# Designing a minibinder for a Psilocybe UBC core domain-containing protein

Target sequence: MLLARQFEALRKTPDSGFSVGLFEEDNYYEWKVLIIGPPDTLYEGGFLEARLSFPQEFPLLPPKMQFITEMHHPNIYKDGTVCISILHAPGEDQYGYEDAGERWMPVHTAESILVSVISLLSSDTPNLDSPANVDVAKQIRTNPAAYKKEVRRLVRRSAEKAFE

Starting binder: MTEEERQEKREEQIIDFLESVVAMIAFYIMQAIKRLERARREGSDKEVIEELEETLEIFLKLLEKYRERLERSKRRLRRRRRQ

Predicted structure:
């Protein structure tokens, strides 16, 4: 099974900044993902939890990644859903809002998705052109100090909640 | 697969996950210590150093918490295998 093989390969990679588990035994379509905020980034010290959900059509269609931890990021919806081009199925944009980024392709793996999400969190210059969260994107433009302060607050809270 | 075999497999999966989390936290702690020592040597702002120290303290506690969970799961697996 493709998903089981990708899952096992990721568990054998100890230096990645993420850990993967299953919510239910033998259900490789629903992964628990824990991410430590990358060092020397705005997310440093974060202990972030997410769900990675795969469609039956995988790898023809991309999975959905949704943070369970409360997030404050222009490319993450208020419900935690990650909005990046690699997770966007080809040919879905009927209204011409195609971004310039690479769309989902069946050659992509769960690892490439997780690496892309870590890269998103590591970026000092997130994409503001088609934001998933317009209020955060506006905050970055008009008051970047307030944006950083709120991210830092949530990052600390994520680690504190891990004790609960 | 019997229910006993299913329970053993679930415990093995939990142990594998917890080992990954422990390793990840330990790796982060090692890097955080190096960054803290560098910040102190280079005379970084007091607030920067204090934040690194607080983060490190939290992650040391997380490491112990996940180590304890891992040991409990290992004990449960050993009991199942003896039956």
């Amino acid at each position: 099974m493709l998903l089981a093989r990708q899952f096992e390969a990721l568990r054998k990679t100890p230096d990645s900044g993420f850990s993967v588990g299953l919510f239910e035994e033998d259900n490789y379509y629903e992964w628990k993902v824990l991410i430590i905020g990358p060092p020397d980034t705005l997310y440093e010290g974060g202990f972030l939890e997410a769900r990675l959900s795969f469609p039956q059509e995988f790898p023809l269609l991309p999975p959905k990644m949704q943070f369970i931890t409360e997030m404050h990021h222009p490319n993450i919806y208020k419900d935690g859903t990650v909005c990046i081009s690699i997770l966007h199925a080809p040919g879905e944009d009927q209204y011409g809002y195609e971004d310039a980024g690479e769309r989902w392709m069946p050659v992509h793996t769960a690892e490439s998705i997780l690496v892309s999400v870590i890269s998103l969190l590591s970026s000092d210059t997130p994409n503001l052109d088609s934001p998933a969260n317009v209020d955060v994107a506006k905050q970055i433009r008009t008051n970047p100090a307030a944006y950083k302060k709120e991210v830092r607050r949530l990052v600390r809270r994520s680690a504190e909640k891990a004790f609960e | 697969m019997t229910e006993e075999e299913r329970q053993e497999k679930r415990e093995e999966q939990i142990i594998d996950f917890l080992e990954s989390v422990v390793a990840m936290i330990a790796f982060y702690i090692m890097q955080a210590i190096k960054r803290l020592e560098r910040a102190r040597r280079e005379g970084s702002d007091k607030e920067v150093i204090e934040e690194l120290e607080e983060t490190l303290e939290i992650f040391l506690k997380l490491l112990e918490k996940y180590r304890e969970r891992l040991e409990r799961s290992k004990r449960r697996l050993r009991r199942r295998r003896r039956q």

All structures and binding effects described here are computed predictions, not measurements.

## 1. Asp16→Phe + Tyr28→Trp + Tyr66→His

Would you expect these substitutions to destabilise the complex formed by the starting binder, our initial template?

Result: Yes, it is likely much less stable. In the template's first helix, Asp16 forms a salt bridge with target Arg11 and Tyr28 rests on target Ile36; in the second, Tyr66 meets target Phe47. Phenylalanine cannot keep the bridge, but the variant has no reliable pose and no single substitution can be blamed.

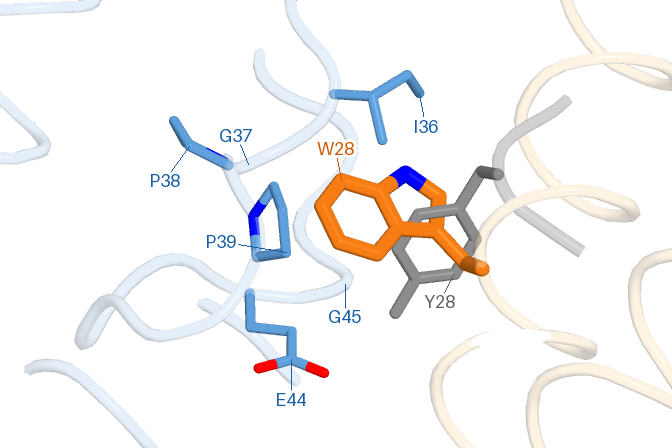
Tyr28→Trp near target Ile36, Pro39 and Glu44, with the old side chain gray, the new one orange and target residues blue. Throughout, dashed lines are the polar contacts of just the one model drawn; the text goes by what most predictions agree on, which may be fewer bonds.

## 2. Lys9→Leu + Tyr28→Leu + Glu51→Ser

What do these substitutions do to binding?

Result: They are predicted to impair it severely. They remove the charges pairing binder Lys9 with target Asp26 and binder Glu51 with target Arg152, along with the ring lying on target Ile36. The variant's placement is uncertain and the effects cannot be separated, so the template stays.

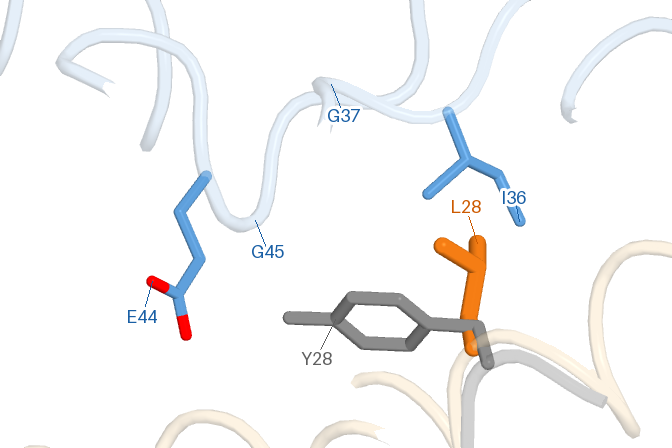
Tyr28→Leu, overlaid on the template's pose, near target Ile36, Glu44 and Gly45.

## 3. Ile25→Val

Does this substitution improve binding to the target?

Result: No, predicted binding is far worse. Binder Ile25, on the first helix, sits against target Phe47, whereas valine only grazes Phe47 and Ile36. Binder Tyr28 gains target Pro39, but binder Phe17, Ile58 and Phe59 lose target Leu34, Ala159 and Phe47, respectively. One missing carbon apparently loosens the surrounding hydrophobic packing.

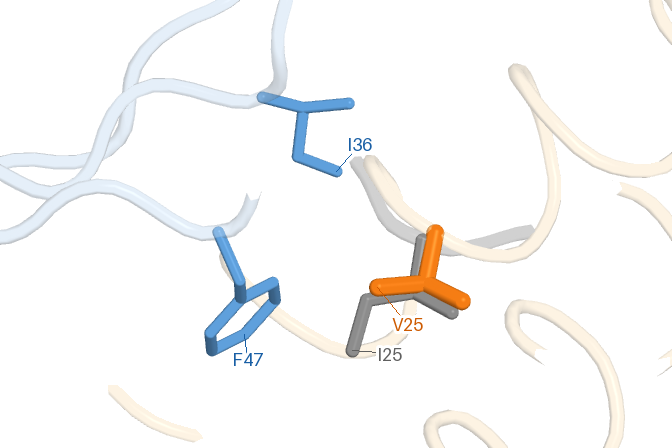
Ile25→Val beside target Ile36 and Phe47.

## 4. Lys65→Arg

Does this variant retain less affinity than the template?

Result: Yes, it is predicted to retain less. From the binder's second helix, Lys65 hydrogen-bonds to the backbone of target Ala162 and Phe163, at the end of a helix. Arginine simply leans on Phe163. The lost bonds probably outweigh a new contact between binder Tyr28 and target Pro39.

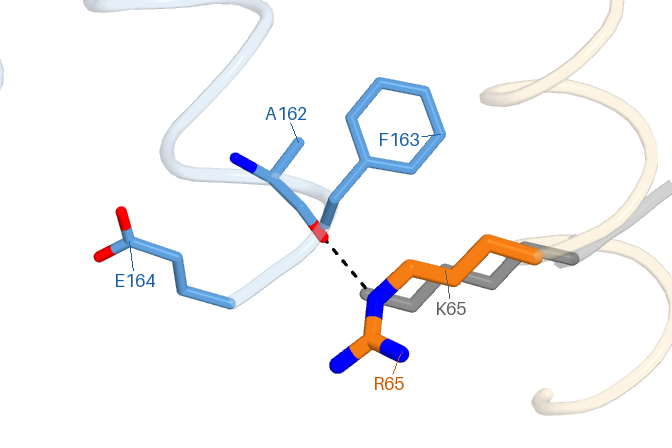
Lys65→Arg beside target Ala162, Phe163 and Glu164.

## 5. Tyr28→Met + Arg35→Lys + Phe59→Gln

Would you call this variant a stronger or weaker binder?

Result: Much weaker, by prediction. Binder Met28 keeps target Ile36 and adds Gly45, but binder Lys35 bridges only to target Glu44, where arginine also reached Asp40. Binder Phe59 covered target Ile36, Gly45 and Phe47; polar glutamine merely brushes Gly45. Further off, the binder Lys9 salt bridge and Ser20 backbone hydrogen bond disappear. Any of the substitutions could contribute.

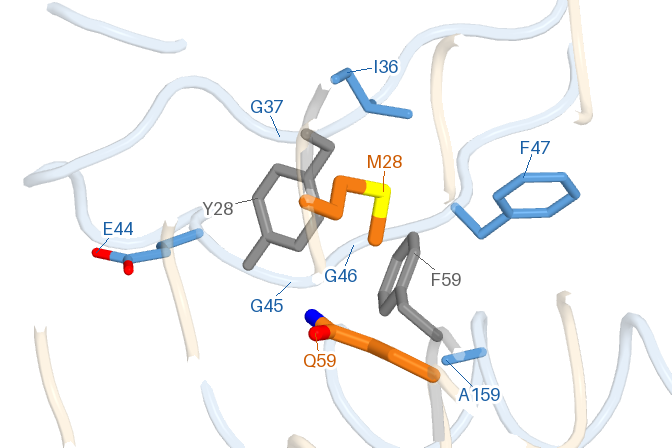
Tyr28→Met + Phe59→Gln near target Ile36, Glu44, Gly45 and Phe47.

## 6. Arg10→Lys + Asp16→Glu + Leu62→Phe

Would you expect this combination to destabilise the complex?

Result: Yes, the complex is likely greatly destabilised. Binder Arg10 and Asp16 pair with target Glu25 and Arg11, while binder Leu62 nestles among target Phe47, Ala162 and Phe163. The charges survive, so altered reach or crowding by the new ring may be responsible, but no dependable pose emerges to tell.

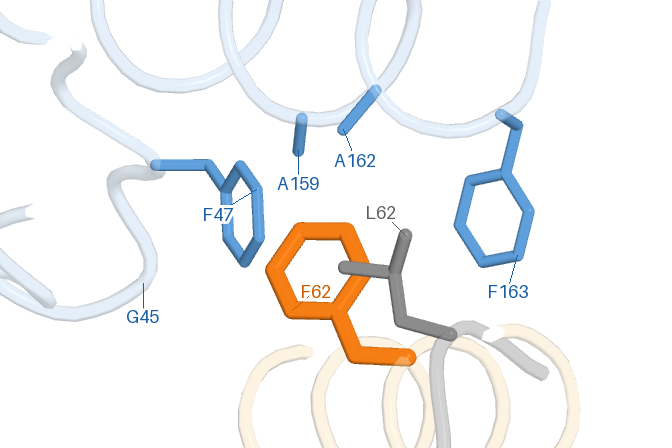
Leu62→Phe among target Phe47, Ala159, Ala162 and Phe163.

## 7. Arg35→Phe

What does this substitution do to binding?

Result: It is predicted to impair binding heavily. Binder Arg35, late in the first helix, forms salt bridges with Asp40 and Glu44 in a target loop. The variant cannot be placed with confidence, plausibly because an uncharged ring offers these carboxylates no partner.

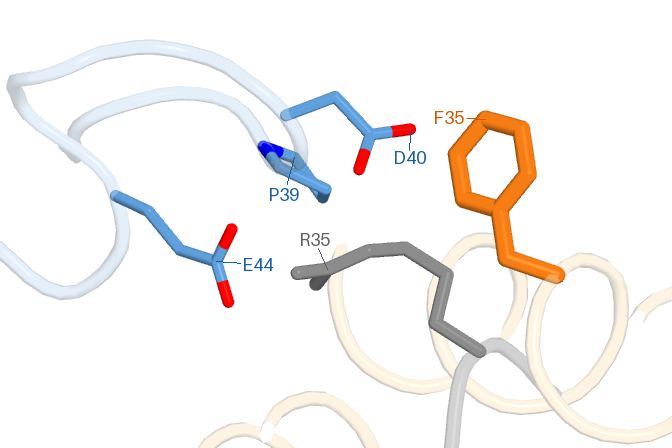
Arg35→Phe near target Pro39, Asp40 and Glu44.

## 8. Phe59→Leu

Does this substitution improve binding?

Result: No, it makes predicted binding much worse, leaving the pose unresolved. Binder Phe59 spans target Ile36, Gly45 and Phe47 from the second helix. Leucine is also hydrophobic, so the ring's size and flat shape seem to matter, consistent with glutamine's poor contact in variant 5.

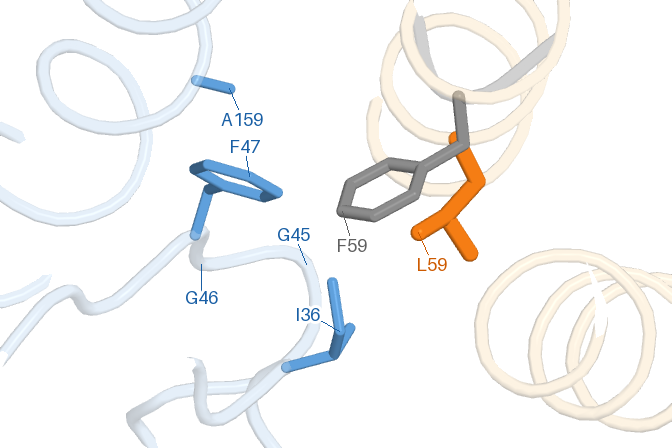
Phe59→Leu near target Ile36, Gly45 and Phe47.

## 9. Lys61→Arg

Does this variant retain less affinity than the template?

Result: Yes, its computed affinity is lower. Both side chains lie against target Phe163, so the local contact does not explain the drop. Binder Tyr28 gains target Gly17 and Pro39, while binder Ile58 and Phe59 lose target Ala159 and Phe47, hinting that the second helix sits less snugly.

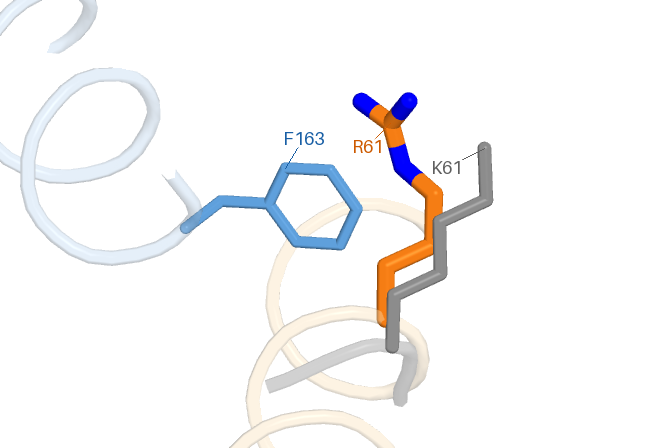
Lys61→Arg beside target Phe163.

## 10. Val21→Leu

Would this substitution give a stronger or weaker binder?

Result: A far weaker one, as modelled. Binder Val21, midway along the first helix, touches Leu34 on a target strand. Longer leucine may not fit the space, though the variant's pose is too uncertain to confirm a clash.

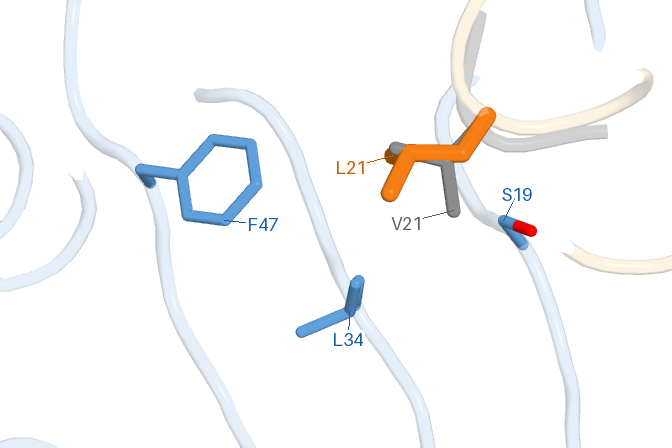
Val21→Leu near target Ser19, Leu34 and Phe47.

## 11. Ser20→Ala

Would you expect this substitution to destabilise the complex?

Result: Yes, it is likely strongly destabilised. Binder Ser20 hydrogen-bonds to Ser19 on a target strand, through both side-chain and backbone interactions. Alanine lacks the hydroxyl, which may be why no convincing pose remains.

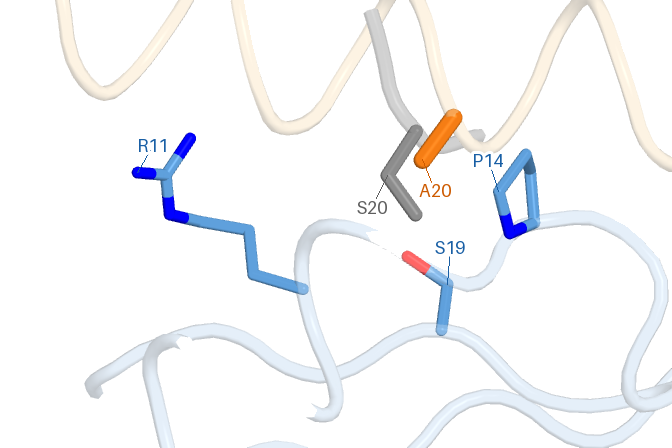
Ser20→Ala near target Arg11, Pro14 and Ser19.

## 12. Lys9→Gln + Arg10→Lys + Phe17→Leu

What do these substitutions do to binding?

Result: They are expected to impair it greatly. Binder Lys9 and Arg10 pair with target Asp26 and Glu25, and binder Phe17 lies across target Ser19, Val20, Gly21, Lys32 and Leu34. Leucine might cover that strand surface poorly, but with simultaneous changes and no trustworthy pose, the cause stays open.

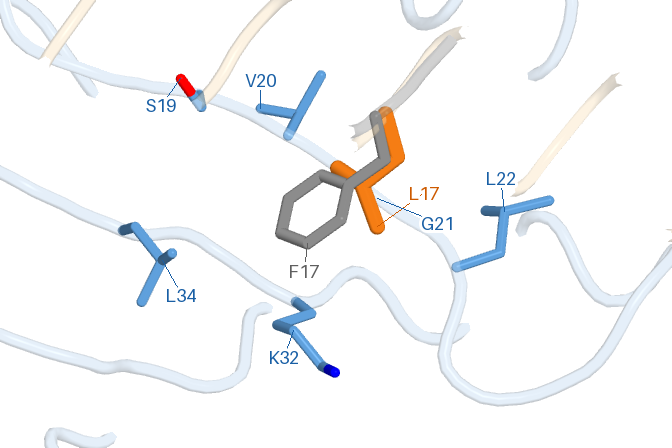
Phe17→Leu, overlaid on the template's pose, near target Ser19, Gly21, Lys32 and Leu34.

## 13. Ser20→Leu

Does this substitution improve binding?

Result: No, predicted binding is far worse, with no well-defined pose. Like alanine, leucine has no side-chain hydrogen bond to offer target Ser19. That small and large nonpolar residues both fare badly suggests the hydroxyl matters. The starting binder remains the template.

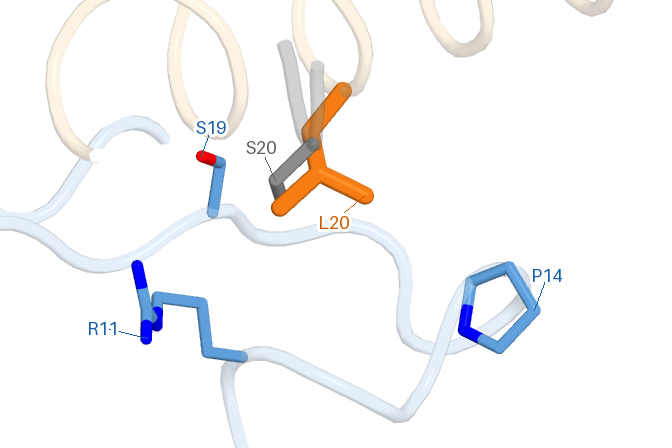
Ser20→Leu near target Arg11, Pro14 and Ser19.

## 14. Met24→Asn

Does this variant retain less affinity than the template?

Result: No, it is predicted to hold more, and becomes the template. Binder Met24, on the first helix, lay against target Gly17, Phe18, Ser19, Leu34 and Ile36. Asparagine still touches Gly17, but now hydrogen-bonds to Ser19 and to the backbone of Ser16, Gly17 and Phe18. Its amide appears to satisfy polar groups, where a target loop enters a strand, that methionine could only cover.

Binder Val21 also gains a backbone hydrogen bond to target Ser19, and binder Tyr28 a hydrogen bond to target Glu44, although binder Phe17 loses target Leu34.

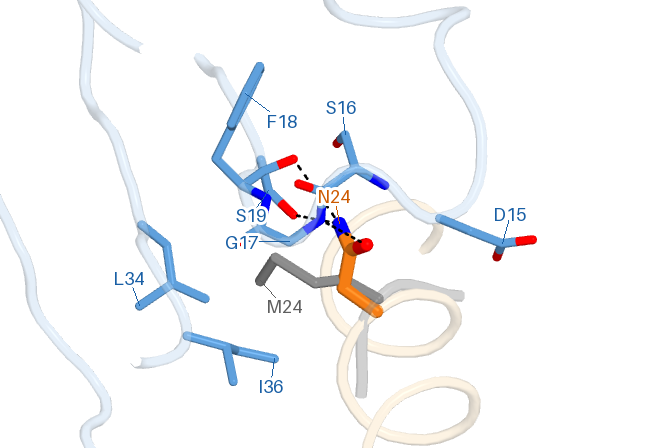
Met24→Asn beside target Ser16, Gly17, Phe18 and Ser19.

## 15. Lys9→Leu + Ile14→Glu + Ala32→Leu

Would you call this variant a stronger or weaker binder than the Asn24 template?

Result: Stronger, by prediction, so these first-helix substitutions are carried forward. Binder position 9 trades its salt bridge to target Asp26 for nonpolar contact with Glu25. Binder Ile14 and Ala32 had no consistent target contacts; Glu14 now forms a salt bridge with target Lys32, while Leu32 skims target Glu44.

Binder Tyr28 gains a hydrogen bond to the target Gly45 backbone, while binder Glu54 and Ile58 lose target Arg156 and Ala159. The new charge pair may help, but no substitution earns the credit alone. Lys9→Leu, also present in variant 2, is evidently tolerable in this setting.

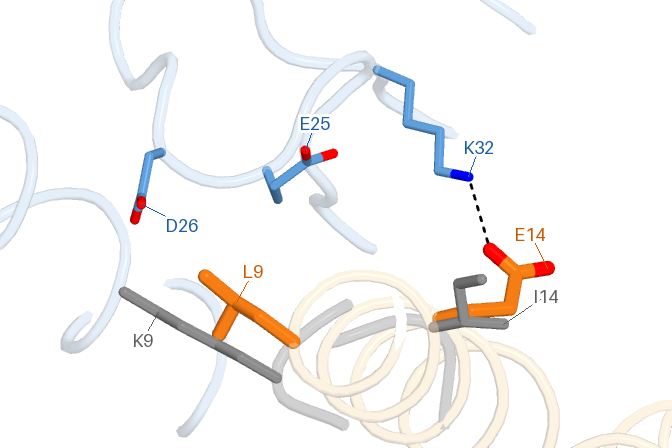
Lys9→Leu + Ile14→Glu near target Glu25, Asp26 and Lys32.

## The final design

The best design carries Lys9→Leu + Ile14→Glu + Met24→Asn + Ala32→Leu. It is predicted to bind far better than the starting binder, with a confidently modelled interface.

Final binder: MTEEERQELREEQEIDFLESVVANIAFYIMQLIKRLERARREGSDKEVIEELEETLEIFLKLLEKYRERLERSKRRLRRRRRQ

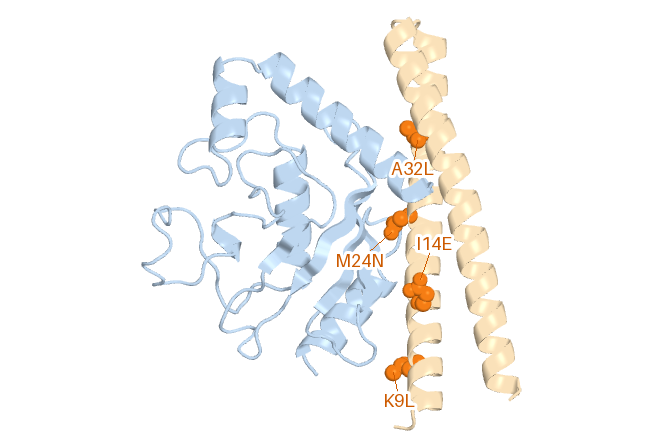
The final complex, with the target pale blue, the binder pale orange and side chains that differ from the start as orange spheres.

## What this target wants

The predictions favor closely fitted hydrophobic side chains over target Leu34, Ile36 and Phe47: compact Val21, full-length Ile25 and aromatic Phe59 on the binder. Binder Phe17, Tyr28 and Leu62 extend this surface, though none was changed alone.

Along target Ser16 to Ser19, they favor small hydrogen-bonding side chains, namely binder Ser20 and Asn24. Around the edges they favor complementary charge, most clearly binder Arg35 facing target Asp40 and Glu44. Binder Arg10, Glu14, Asp16 and Glu51 also pair with target Glu25, Lys32, Arg11 and Arg152, respectively, but their individual worth is untested. Near target Phe163, lysine is preferred to arginine at binder positions 61 and 65.

The models argue against nonpolar residues at binder positions 20 and 35, against enlarging Val21 or trimming Ile25 or Phe59, and against assuming that a chemically similar substitution is harmless.